# Mutating an antibody Fv against cold shock protein CspA

The target was cold shock protein CspA from Alphaproteobacteria: MATGTVKWFNRAKGYGFIEPEDGSKDAFVHISAVQNAGMETLDEGQKIQYDLVEGANGKSSAENIVDQGSGGDAPVAAPTEAPADDAGDGDDAVDAEEE

The starting Fv, numbered sequentially along each chain: VH: QVQLQQSDAELVKPGASVKISCKASGYTFTSDFIHWAKQKPEQGLEWIGYIDPYNDDTKYNEKFKGKATLTADKSSSTAYMQLNSLTSEDSAVYFCKRGASYHWGQGTTLTVSS VL: DIQMTQSPASLSVSVGETVTITCRASENINNELAWYQQKQGKSPQLLVYAAYYLLDGVPSRFSGSGSGTQYSLKINSLQSEDFGSYYCQHYHDDTYTFGGGTRLEIK

All structures and outcomes here came from a structure prediction model, and none was tested experimentally.

## VL Y to F at position 52 and H to K at position 92

The first design changed Y to F at VL position 52 and H to K at VL position 92. The pair was expected to help and became the baseline.

In CDR-L2, F52 kept the tyrosine's backbone hydrogen bond to target N57 and its packing against target K59, but no longer lay against target D92. Position 92, in CDR-L3, made no lasting contact before or after. Neither mutation could be singled out as the cause.

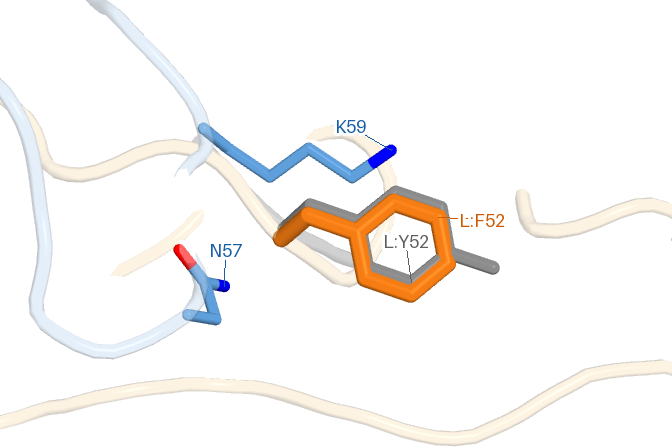
VL Y to F at position 52 near target N57 and K59, with the old side chain gray (overlaid on the new pose), the new one orange and target residues blue. Each close-up shows one of several predicted models, with close polar atoms joined by dashes; some don't hold up in repeat predictions, and the text doesn't count them.

## VH A to L at position 100

Changing A to L at VH position 100 was expected to hurt badly. The backbone of this CDR-H3 alanine had hydrogen-bonded to target H30, and with leucine the Fv could not be placed reliably. A backbone that close to the target probably left little room for a larger side chain.

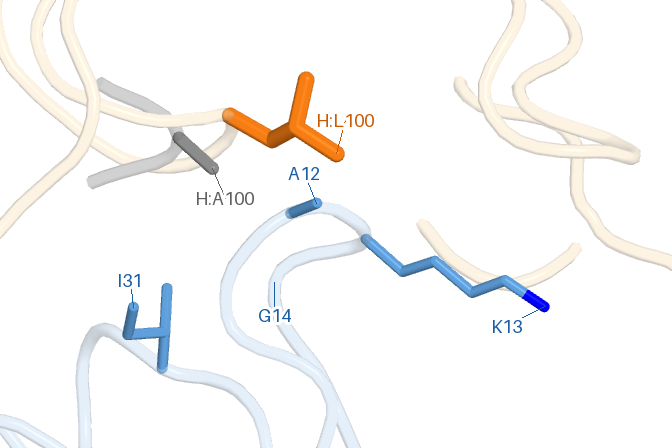
VH A to L at position 100, with target A12, K13, G14 and I31.

## VL Y to N at position 53

The next mutation, Y to N at VL position 53, was expected to do serious harm. This CDR-L2 tyrosine had rested against target F17, F28 and K59, whereas asparagine gave no trustworthy binding arrangement. A short polar amide was likely a poor substitute for a ring facing two phenylalanines.

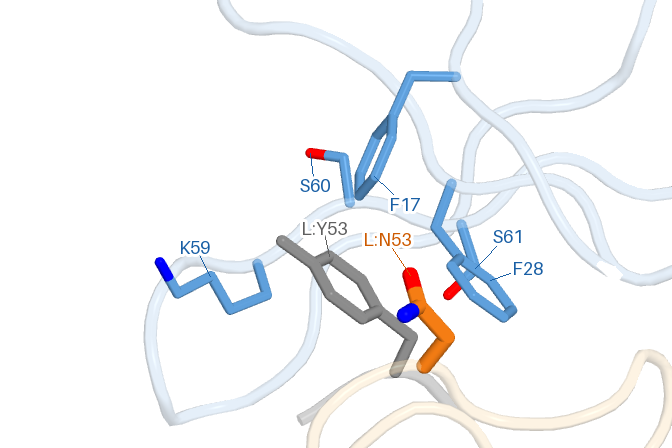
VL Y to N at position 53, overlaid on the earlier pose, with target F17, F28 and K59.

## VH S to G at position 31

In CDR-H1, S to G at VH position 31 was expected to hurt. The backbone hydrogen bond to target R11 survived, and VL S63 gained contact with target N57, so the contacts did not explain the setback. Glycine may have made the loop too flexible.

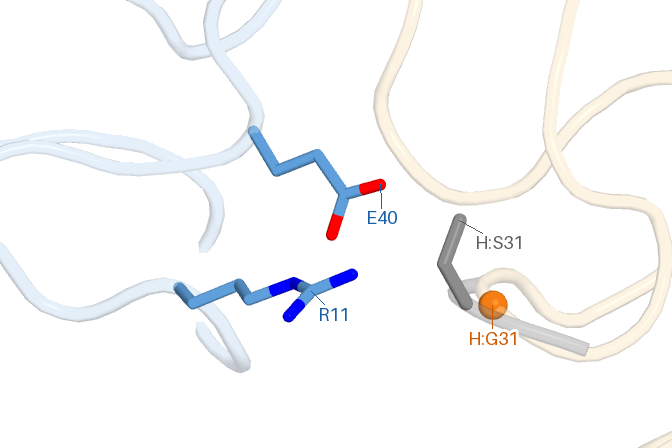
VH S to G at position 31, beside target R11 and E40.

## VH Y to R at position 54 and Y to K at position 102

Combining Y to R at VH position 54 with Y to K at VH position 102 was expected to make little difference, and the baseline stayed.

In CDR-H2, R54 put a positive charge near the target's positive R11, where tyrosine had made no consistent contact. In CDR-H3, K102 retained the packing and backbone hydrogen bond with target S32 but lost the hydrogen bond to target N36. The pose also shifted. Either these changes were minor or their effects cancelled.

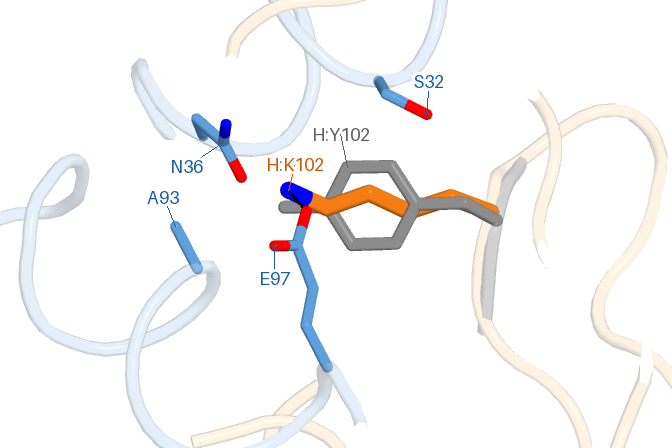
VH Y to K at position 102, overlaid in the new pose, with target S32 and N36.

## VH S to T at position 31 and VL Y to V at position 91

This design paired S to T at VH position 31 with Y to V at VL position 91, and it was expected to hurt.

VH T31 kept the backbone bond to target R11 and added packing and a hydrogen bond with target E40. In CDR-L3, V91 lost the tyrosine's faint contact with target Y15. The Fv moved, VL Y49 let go of target Y15 and the K13 backbone, and VL L54 lost its backbone bond to target S61. Those losses may have outweighed the gains, though either mutation could have caused them.

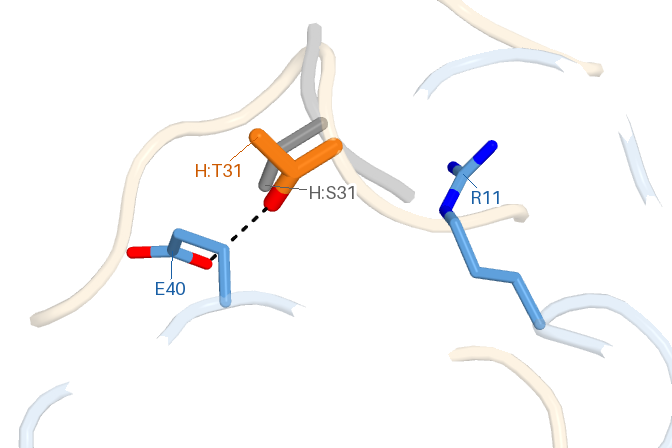
VH S to T at position 31, overlaid in the new pose, with target R11 and E40.

## VL Y to N at position 91

On its own, Y to N at VL position 91 was expected to hurt. Asparagine grazed target K13 instead of Y15, and the pose changed. VH S31 and F33 gained packing against target E40 and A12, respectively, but VL Y53 left target F17. The hydrogen bonds from VH Y102 to target N36 and VL L54 to target S61 also disappeared. The ring at position 91 may have helped orient the Fv.

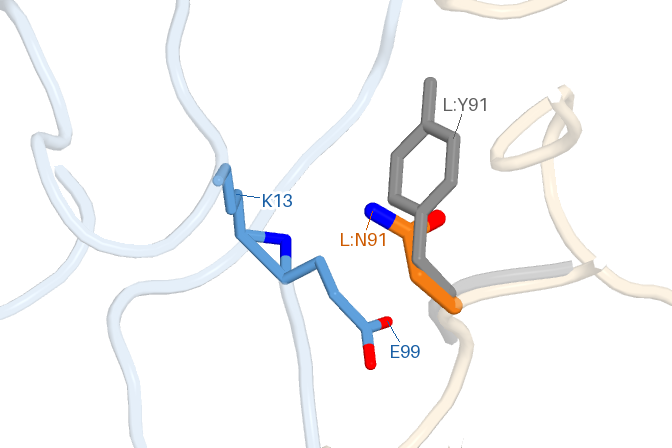
VL Y to N at position 91, overlaid in the new pose, with target K13 and E99.

## VH S to P at position 101 and VL Y to M at position 53

Together, S to P at VH position 101 and Y to M at VL position 53 were expected to hurt severely. No dependable pose emerged. Proline might have distorted CDR-H3 where serine had skimmed target H30, I31, S32 and Q35, while methionine removed the ring facing target F17, F28 and K59. The two effects could not be separated.

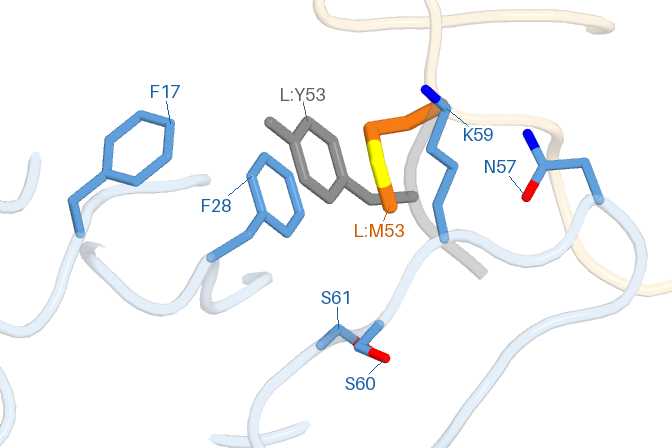
VL Y to M at position 53, with target F17, F28 and K59.

## VL Y to F at position 91

Mutating Y to F at VL position 91 was expected to help, and this design became the baseline. Tyrosine had only brushed target Y15, but phenylalanine packed against it. Alongside the valine and asparagine designs, this suggested that the site suited an aromatic ring, which settled better without its hydroxyl.

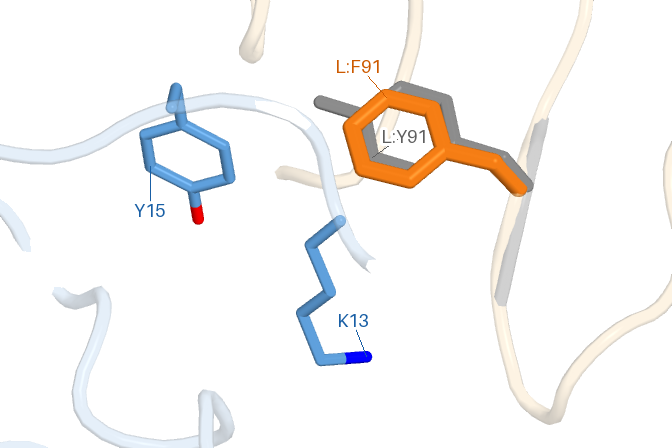
VL Y to F at position 91, overlaid in the new pose, with target K13 and Y15.

## VH T to V at position 28

No real change was expected from T to V at VH position 28, and it was not kept. This CDR-H1 threonine had scarcely reached target E40, and the similarly sized valine made no persistent contact, so there was apparently little to lose.

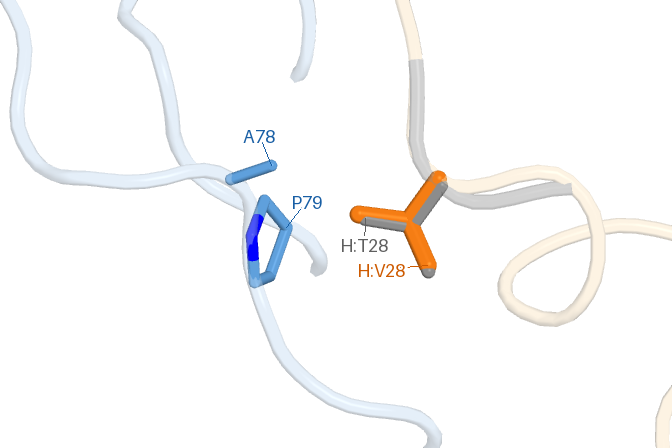
VH T to V at position 28, overlaid in the new pose, with target A78 and P79.

## VH S to H at position 101

A design with S to H at VH position 101 was expected to hurt. Where serine had lightly touched target H30, I31 and Q35, histidine pressed against I31 and Q35 and hydrogen-bonded to the latter. Meanwhile, VH R98 traded its packing against target Q35 for a hydrogen bond. The added contacts may have come at the cost of crowding.

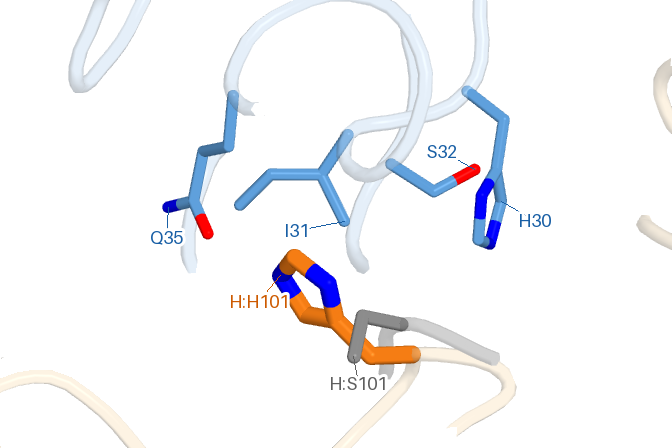
VH S to H at position 101, with target H30, I31, S32 and Q35.

## VH S to Y at position 101

Going from S to Y at VH position 101 was expected to hurt greatly. Serine's light contacts with target H30, I31 and Q35 gave way to an uncertain placement of the Fv. As with histidine, the likeliest reading was that a bulky side chain did not fit beside this target helix.

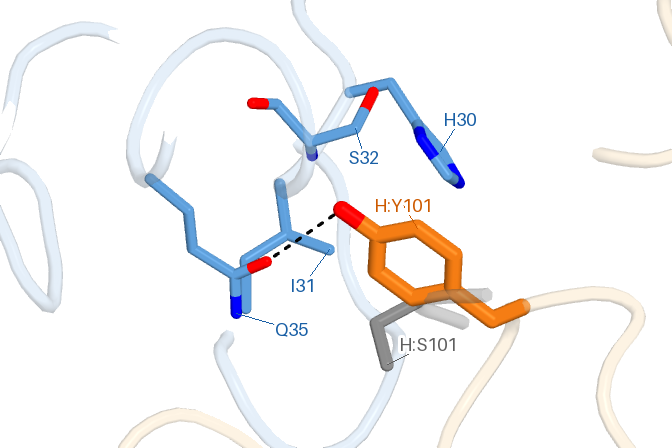
VH S to Y at position 101, with target H30, I31, S32 and Q35.

## VL N to K at position 31 and Y to R at position 53

Two VL mutations, N to K at position 31 and Y to R at position 53, were jointly expected to hurt a great deal.

In CDR-L1, K31 replaced glancing contacts with a hydrogen bond to the backbone of target D91. VL R53 still met target F28 and bonded to the target's S60 backbone, but lost F17 and K59. In the shifted pose, VH F33 reached target A12 and VL F91 reached target K13, while VL Y49, A50 and L54 lost contacts with target F28, Y15 and S61, respectively. Losing the ring at position 53 was a plausible cause, though this design did not isolate it.

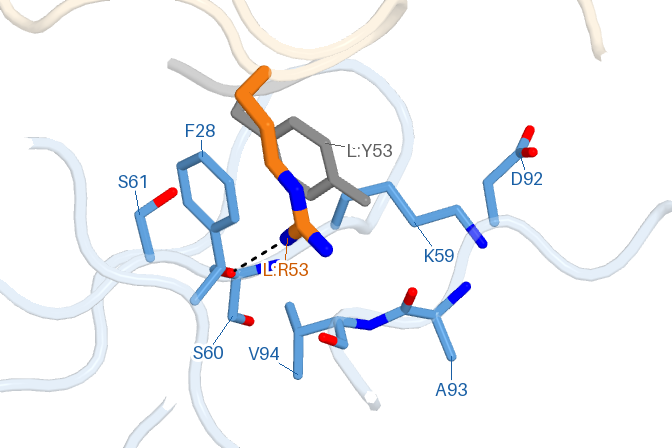
VL Y to R at position 53, with target F28, K59, S60 and S61.

## VH Y to I at position 102

The mutation Y to I at VH position 102 was expected to help and joined the baseline. Isoleucine stayed against target S32 and gave up the hydrogen bond to target N36, while framework residue VL L46 gained packing with target H30. As the lysine design had hinted, the N36 bond seemed dispensable. A more compact side chain may have let its neighbours sit closer to the target.

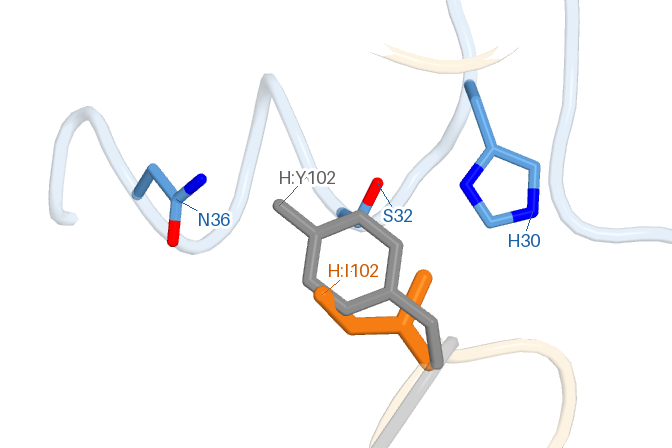
VH Y to I at position 102, with target H30, S32 and N36.

## VH R to E at position 98

Reversing a CDR-H3 charge, R to E at VH position 98, was expected to hurt sharply. Arginine had packed against target Q35, and glutamate hydrogen-bonded to it instead. That swap alone hardly explained so large an effect, so arginine's length or charge may also have supported the loop.

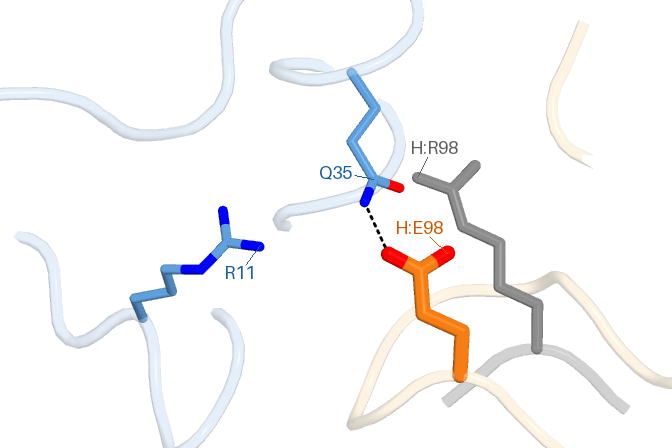
VH R to E at position 98, with target R11 and Q35.

## The final design and what CspA wanted

The best design carried VL Y to F at position 52, H to K at position 92 and Y to F at position 91, plus VH Y to I at position 102. Together, these were expected to help greatly relative to the start, and the interface was predicted with confidence.

Its sequence: VH: QVQLQQSDAELVKPGASVKISCKASGYTFTSDFIHWAKQKPEQGLEWIGYIDPYNDDTKYNEKFKGKATLTADKSSSTAYMQLNSLTSEDSAVYFCKRGASIHWGQGTTLTVSS VL: DIQMTQSPASLSVSVGETVTITCRASENINNELAWYQQKQGKSPQLLVYAAFYLLDGVPSRFSGSGSGTQYSLKINSLQSEDFGSYYCQHFKDDTYTFGGGTRLEIK

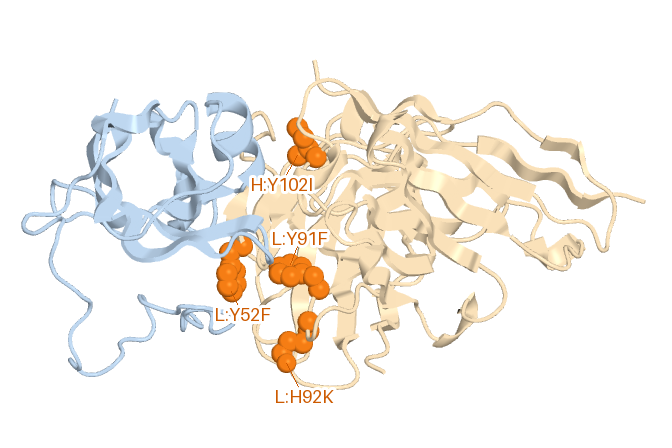
The final complex, with the target pale blue, the Fv pale orange and the mutated side chains as orange spheres.

The predictions favored aromatic rings against the target's aromatic surface: VL Y53 on target F17 and F28, VL Y49 on target Y15, F28 and H30, and VL F91 on target Y15. Around them, VL E32 formed a salt bridge with target K13, and the Fv's backbone hydrogen-bonded to target R11, H30, N57 and S61.

In VH, they favored small residues at positions 100 and 101, arginine at 98, a compact hydrophobic side chain at 102 and serine over glycine at 31. They disfavored removing the rings at VL 53 or 91, adding bulk at VH 100 or 101, and gaining peripheral hydrogen bonds at the expense of the central aromatic packing.